# Substitutions in a nanobody designed against a SAM-dependent methyltransferase

The target was a SAM-dependent methyltransferase from Ceratobasidiaceae.

Target sequence: MLLKPGGRFVGEFSGHMNCLGVRLALHEVMKKHGLDSRSLDPWYFPRAEEYAKVLESEGFEVQHTSLYPRIVTLPGSLIEFLRAFVRGSALASMGDKEAEVAMQEISDICELVMKDKNGAWAIMYVRLRFVAIKPE

Starting nanobody, numbered sequentially rather than by an antibody scheme: QVQLQESGGGLVQPGGSLRLSCAASGSFRGIEQMGWYRQAPGKQREQVATINNDGDKYYADSVKGRFTISRDNAKNTVYLQMNSLKPEDTAVYYCNAFFLNISDLLEFSWGQGTQVTVSS

Predicted structure:
């Protein structure tokens, strides 16, 4: 992305602590199944200060970086979320039967604190928001 | 809201091919992931293939090597090329998308389904 001098670069993406409980359970279950969880975790999720340094290293003048945490209700079950975002990434090397077992294990671990009495699932949803300027 | 429109289903002989298409329309900030599921009579809906924004693809064990998922981001459309079709592939095929709505919240949507029938 090329900006004119003095131009604003504004954006947001997933930041630190995003998917916290799910990510912890994912790592524990991957290790149980003999996977190198650190190398297979696809998620970056930086701290605000960390990303500010990345922007500065690219020549930007950072005006703002911060984290905006929210508790967000999933549109369905956690297993559906895992099938959508984890099955083809962190768990890609597994066959379908083993992967379904792993995803159910992740869901079971998370259920205690992430599923409410009405059956709704929620996750920690953290956005990193930034504003940067390309100097003259 | 996101609306998903499937097309491309039909009747085909064993060994034949079909290409399914699913176009997303409506109000959203972005589509995070799209995929295909199928449901045969008397069975649970199962995941067939998915593709995310990073280009990571998943295929069910039963379709690997025969099915190919692809995406046209400019048209918000996902395709499923189904080759070497078998009677066991007979099902209603559903498109699914996970998207960020205008309030930057994660939601999903299902298409109405398209019938694929593999029979001689």
């Amino acid at each position: 992305m090329l900006l004119k001098p003095g131009g604003r670069f504004v954006g947001e993406f997933s930041g630190h602590m995003n998917c916290l409980g799910v990510r912890l359970a994912l790592h524990e279950v991957m290790k149980k199944h003999g996977l190198d969880s650190r190398s297979l975790d696809p998620w970056y999720f930086p701290r605000a200060e960390e990303y500010a340094k990345v922007l500065e290293s690219e020549g930007f003048e950072v005006q703002h970086t911060s984290l905006y945490p929210r508790i967000v209700t999933l549109p369905g079950s956690l297993i559906e979320f895992l099938r959508a975002f984890v099955r083809g990434s962190a768990l890609a090397s597994m066959g379908d039967k083993e992967a379904e077992v792993a995803m159910q294990e992740i869901s079971d671990i998370c259920e205690l604190v992430m599923k409410d009495k009405n059956g709704a699932w929620a996750i920690m949803y953290v956005r990193l928001r930034f504003v940067a300027i390309k100097p003259e | 809201q996101v609306q998903l429109q499937e097309s491309g289903g039909g009747l085909v002989q064993p060994g034949g091919s079909l290409r399914l298409s699913c176009a997303a329309s409506g109000s959203f900030r972005g589509i995070e992931q799209m995929g295909w599921y199928r449901q045969a009579p008397g069975k649970q809906r199962e995941q067939v293939a998915t593709i995310n924004n990073d280009g990571d693809k998943y295929y069910a064990d039963s379709v690997k090597g025969r099915f190919t998922i692809s995406r046209d981001n400019a048209k918000n459309t996902v395709y499923l090329q189904m080759n070497s079709l078998k009677p066991e592939d007979t099902a209603v095929y559903y498109c699914n998308a996970f998207f960020l709505n205008i309030s930057d919240l994660l939601e999903f949507s299902w298409g109405q389904g398209t019938q694929v029938t593999v029979s001689s």

All structures and effects on binding were computational predictions, not measurements.

## Round 1

L105→M/F108→N replaced CDR3 residues that rested on target V72 and P75, respectively. Computed against the starting design, the pair was strongly negative for binding. No reliable pose emerged, possibly because polar asparagine covers a proline ring poorly.

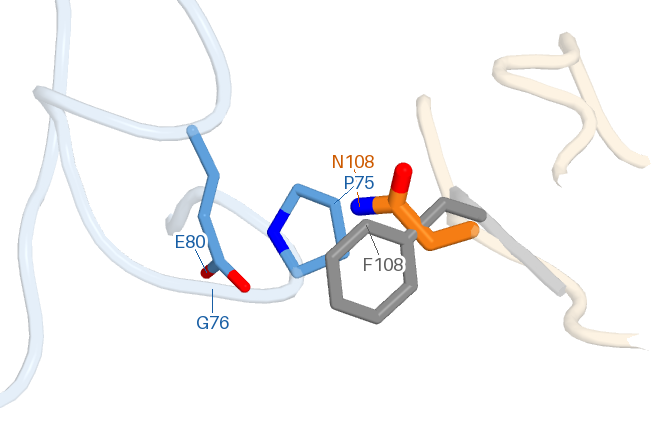
F108→N overlaid on the earlier pose near target P75, with the old side chain gray, the new orange and target residues blue. Each close-up shows one of several predicted models, with close polar atoms joined by dashes; only those that persist from model to model count as bonds in the text.

## Round 2

In D56→E/D104→S, binder D56 had grazed target G88 and S89, while binder D104 had sat near like-charged target E12 and hydrogen-bonded through its backbone to target R70. The predicted outcome was a greatly destabilized complex. The binder could not be placed confidently, so any relief of repulsion apparently failed to compensate.

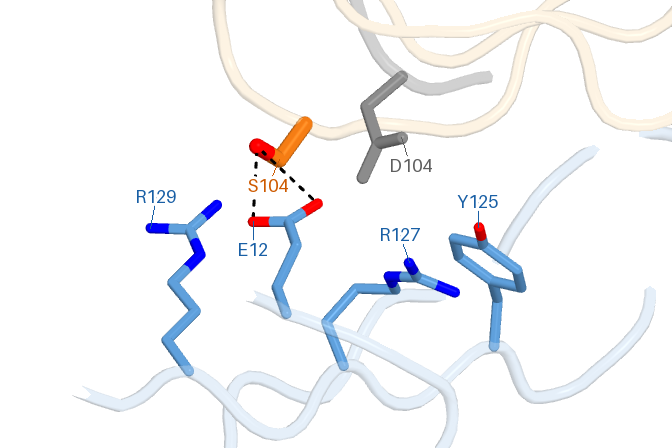
D104→S near target E12, R127 and R129.

## Round 3

K57→F/L100→I altered residues in marginal contact with target G88 and Y125, respectively. With both made, the binder was predicted to bind far worse. Its pose was uncertain, and the slight original contacts did not explain the loss.

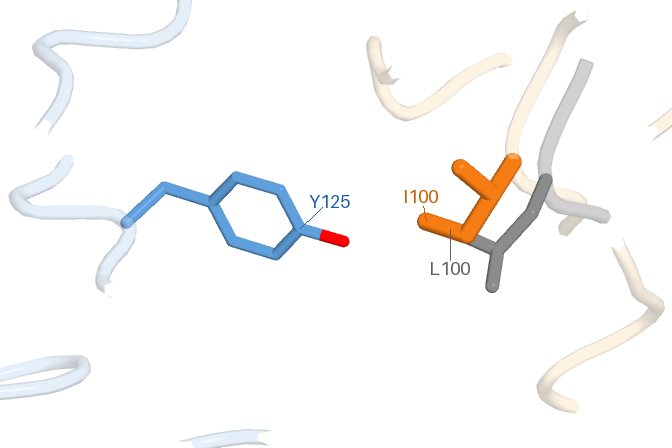
L100→I beside target Y125.

## Round 4

D56→E/S103→A/L106→M changed two peripheral residues, near target G88/S89 and R70, and a leucine lying against target F81 and F85. Carrying these, the binder was predicted to bind far worse than the running best. No dependable pose remained; flexible methionine may have suited the aromatic patch less well, though D56→E was again a suspect.

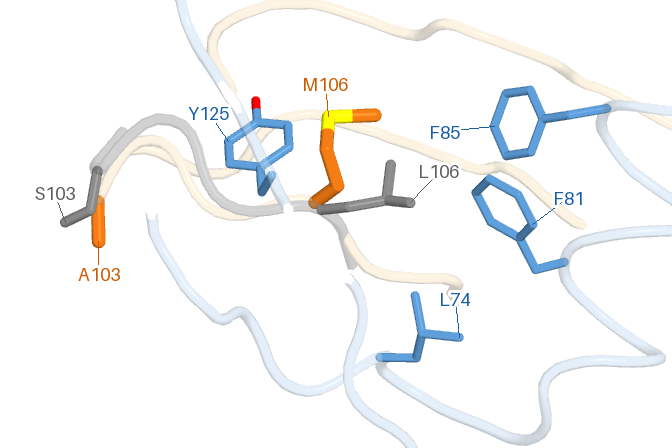
S103→A/L106→M overlaid on the earlier pose near target F81 and F85.

## Round 5

Before E32→F/Q33→A/F108→M, both CDR1 residues touched target F85, and binder Q33 also contacted target A84 and hydrogen-bonded to its backbone. Binder F108 covered target P75. Binding of this variant was expected to increase greatly, and it became the running best.

Binder F32 and M108 kept the same partners, A33 made little contact, and framework Y37 gained a hydrogen bond to target E80, while bonds to target D96 were lost. Replacing a carboxylate with a ring beside target F85 plausibly helped, although no substitution was isolated.

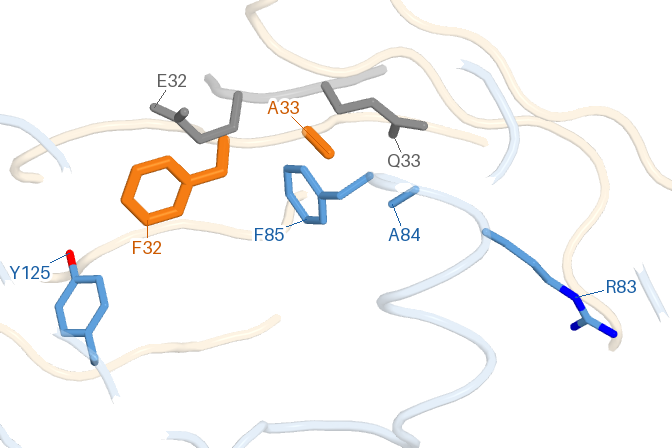
E32→F/Q33→A near target A84, F85 and Y125.

## Round 6

In D56→N/F98→Y/N101→D, binder D56 had lain against target G88 and S89, and binder F98 against target P75, F81 and F85; binder N101 had no steady partner. Computed against the running best, the set was strongly negative for binding. Binder Y98 retained the ring's contacts, N56 kept target G88, and binder D104 gained a salt bridge to target R70. These contacts left the decline unexplained.

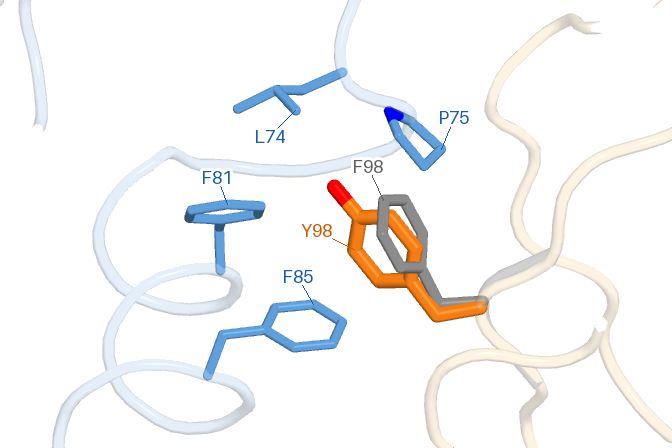
F98→Y among target P75, F81 and F85.

## Round 7

D56→N/F98→Y/L105→R repeated two substitutions and replaced a leucine that brushed target R70. The predicted outcome was a more stable complex, and all three were carried forward.

Binder Y98 additionally reached target A84, and binder Y58 regained its hydrogen bond to target D96, but binder R105 had no steady contact. The contrast with round 6 lay at binder positions 101 and 105, suggesting that a more positive CDR3 was preferable.

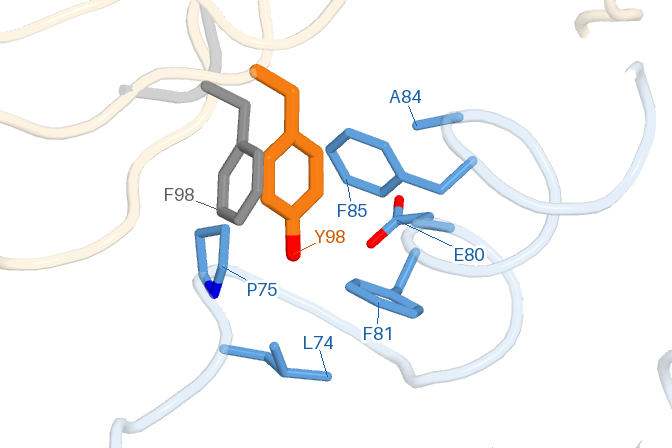
F98→Y among target P75, F81, A84 and F85.

## Round 8

N56→T/Y58→N/L106→Y changed residues contacting target S89, R87/D96 and V72/P75, respectively. With these made, the binder was predicted to bind far worse. No credible pose was found, perhaps because asparagine lacked tyrosine's reach at binder position 58, or because a ring crowded position 106.

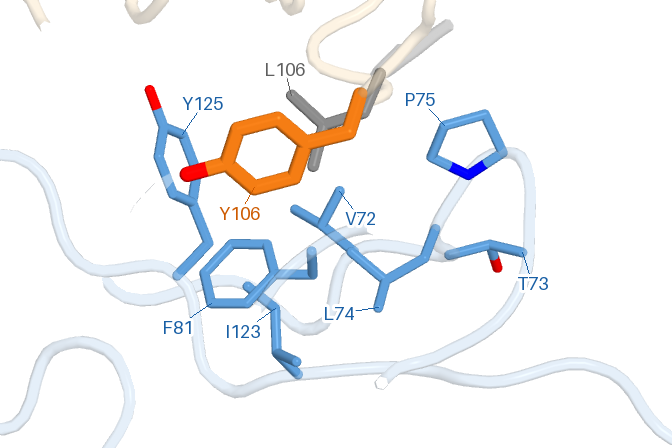
L106→Y near target V72, P75 and Y125.

## Round 9

Y98→V/R105→Y/E107→L replaced the ring on target P75, F81, A84 and F85, an unpartnered arginine, and a glutamate grazing target P75. Carrying these, the binder was modelled as binding far worse than the running best. The pose shifted and binder V98 reached only target P75, suggesting that valine was too small to span the patch.

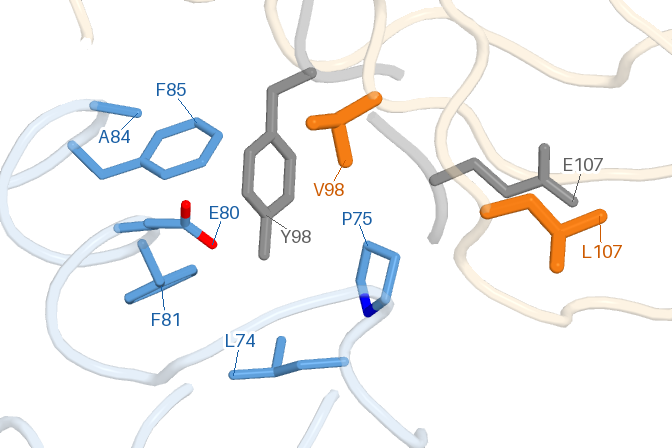
Y98→V/E107→L near target P75, F81 and F85.

## Round 10

F32→L/Y98→D/L106→I removed two rings touching target F85 and altered the leucine on target V72 and P75. Binding of this variant was expected to decrease sharply. Its placement was unreliable; burying aspartate against a nonpolar surface was a likely cost.

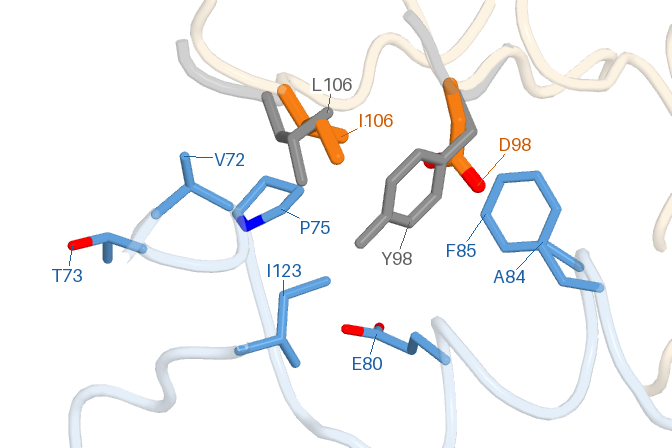
Y98→D/L106→I overlaid on the earlier pose near target V72, P75 and F85.

## Round 11

F32→L/Y58→R/Y98→R replaced the same rings and the tyrosine contacting target R87 and D96. Computed against the running best, the set was strongly negative for binding. No pose was trustworthy. Arginine at binder position 58 may have repelled target R87, while the other arginine brought charge to the hydrophobic patch.

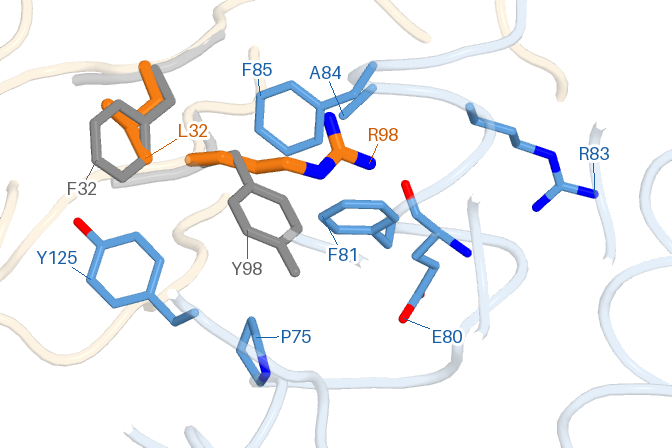
F32→L/Y98→R overlaid on the earlier pose near target F81 and F85.

## Round 12

Y98→R/L106→I changed two residues that shared target P75. The predicted outcome was a greatly destabilized complex. The pose was unresolved even with binder F32 and Y58 intact, consistent with position 98 rejecting charge, although isoleucine could have contributed.

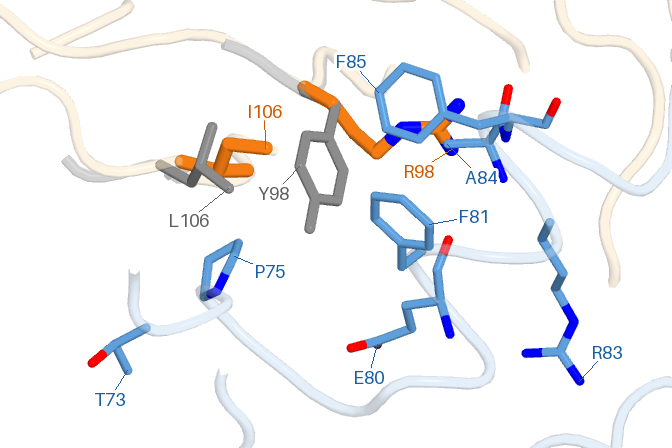
Y98→R/L106→I overlaid on the earlier pose near target P75, F81 and F85.

## Round 13

T50→L/R105→L/L106→T replaced a threonine skimming target R83 and A84, the unpartnered arginine, and the leucine on target V72 and P75. With these made, the binder was predicted to bind far worse. In a shifted pose, the new leucines met target R83 and R127, while binder T106 touched target F85 and hydrogen-bonded to target Y125. These gains apparently did not repay the displaced packing.

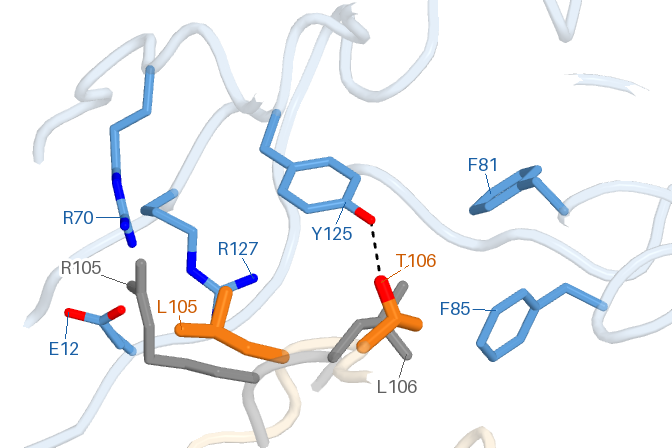
R105→L/L106→T near target F85, Y125 and R127, with the old binder overlaid on the new pose.

## Round 14

K57→L/Y58→S changed a lysine grazing target G88 and the tyrosine bridging target R87 and D96. Carrying both, the binder was predicted to bind far worse than the running best. The pose moved, and binder S58 touched target G88 instead, probably being too short to reach the former partners.

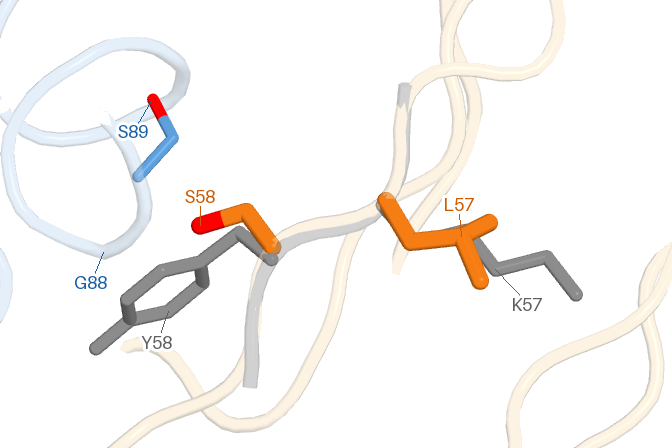
K57→L/Y58→S near target G88 and S89, with the old binder overlaid on the new pose.

## Round 15

N56→H/Y58→Q/Y98→F altered residues on target S89, R87/D96 and the hydrophobic patch, respectively. Binding was expected to decrease relative to the running best. In a shifted pose, binder Q58 hydrogen-bonded to the backbone of target F85 and G88, and binder F98 kept target P75 and F85. Those contacts may have limited the damage.

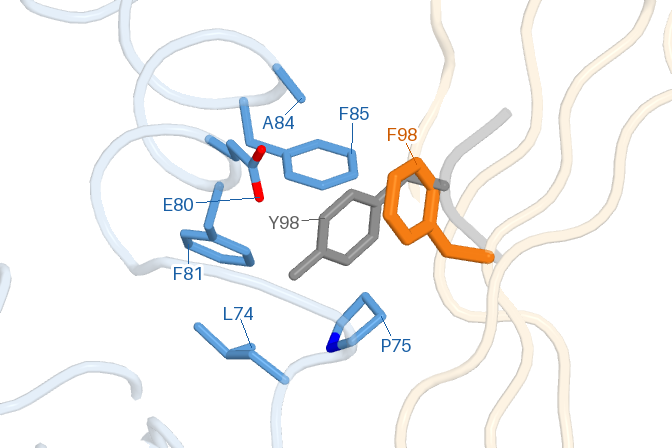
Y98→F among target P75, F81 and F85.

## Round 16

L100→I/R105→E replaced the leucine skimming target Y125 and the unpartnered arginine. Computed against the running best, the pair was strongly negative for binding. Binder I100 settled against target Y125, E105 of the binder found no partner, and Y58 lost its bond to target D96. Either charge reversal or β-branching, also present in round 3, could have been responsible.

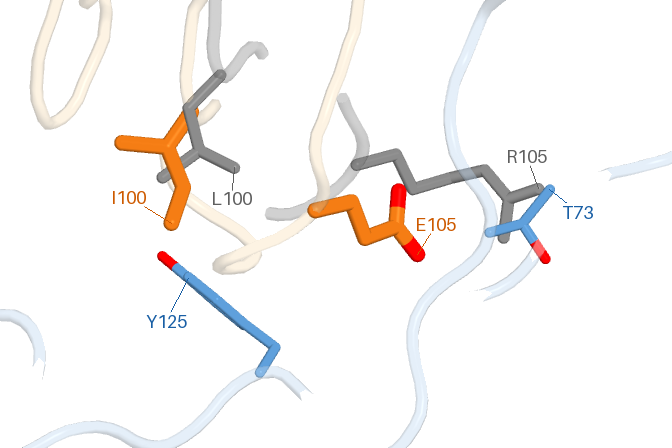
L100→I/R105→E near target T73 and Y125.

## Round 17

F99→Y/L100→G changed a residue without steady target contact and the same leucine beside target Y125. The predicted outcome was a more stable complex, and the pair was carried forward.

Neither new residue gained contacts, but binder F32 reached target Y125 and R127, and binder Y37 regained its bond to target E80, while the Y58 bond to target D96 was lost. Glycine may have made room for binder F32, although its effect was not isolated.

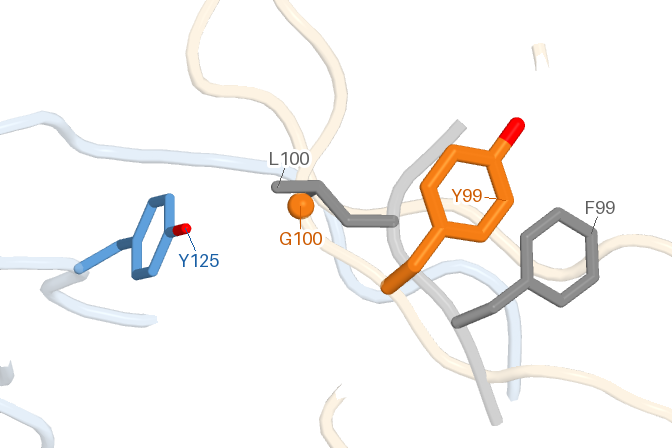
F99→Y/L100→G beside target Y125.

## Round 18

Y98→M/R105→L/M108→L replaced the ring on target P75 and F85, an arginine now brushing target V72 and Y125, and the methionine on target P75. Binding was expected to decrease greatly. The pose shifted, binder M98 kept only target F85, and binder F32 lost target Y125 and R127, again suggesting a need for a ring at binder position 98.

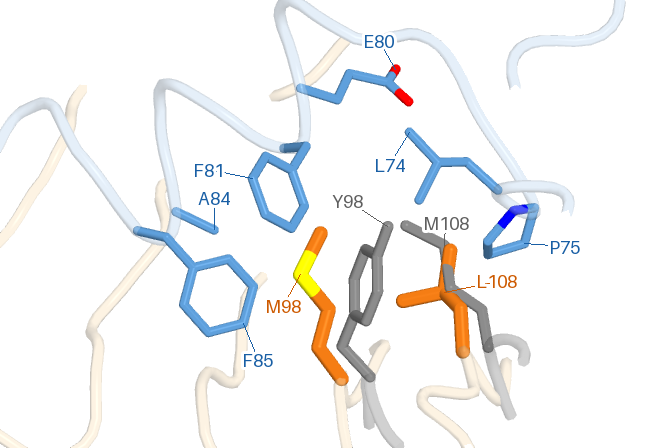
Y98→M/M108→L near target P75, F81 and F85.

## What the predictions favored

The best design came from round 17 and was predicted to bind far better than the start. It carried E32→F/Q33→A/D56→N/F98→Y/F99→Y/L100→G/L105→R/F108→M.

Final sequence: QVQLQESGGGLVQPGGSLRLSCAASGSFRGIFAMGWYRQAPGKQREQVATINNDGNKYYADSVKGRFTISRDNAKNTVYLQMNSLKPEDTAVYYCNAYYGNISDRLEMSWGQGTQVTVSS

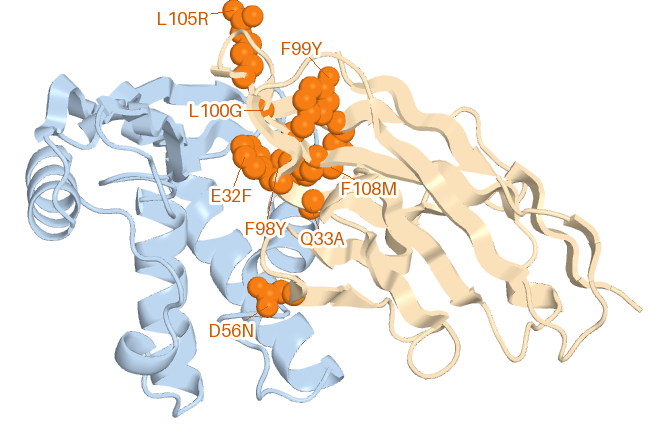
The final complex, with the target pale blue, the binder pale orange and side chains differing from the start as orange spheres.

Because substitutions always came in groups, preferences at single positions remained inferences. The predictions favored a hydrophobic center: aromatic rings at binder positions 32 and 98 against target F85, leucine at 106 against target V72 and Y125, and methionine at 108 on target P75. Small residues at binder positions 33 and 100, and arginine at 105, accompanied the gains.

Polar contacts surrounded this center. Binder Y37, N56 and Y58 hydrogen-bonded to target E80, the G88 backbone and R83, respectively, while binder R29, K64 and D104 formed salt bridges with target E12, D96 and R70/R129. The predictions disfavored variants that put a charged or nonaromatic residue at binder position 98, replaced binder Y58 or L106, or added acidic residues to CDR3.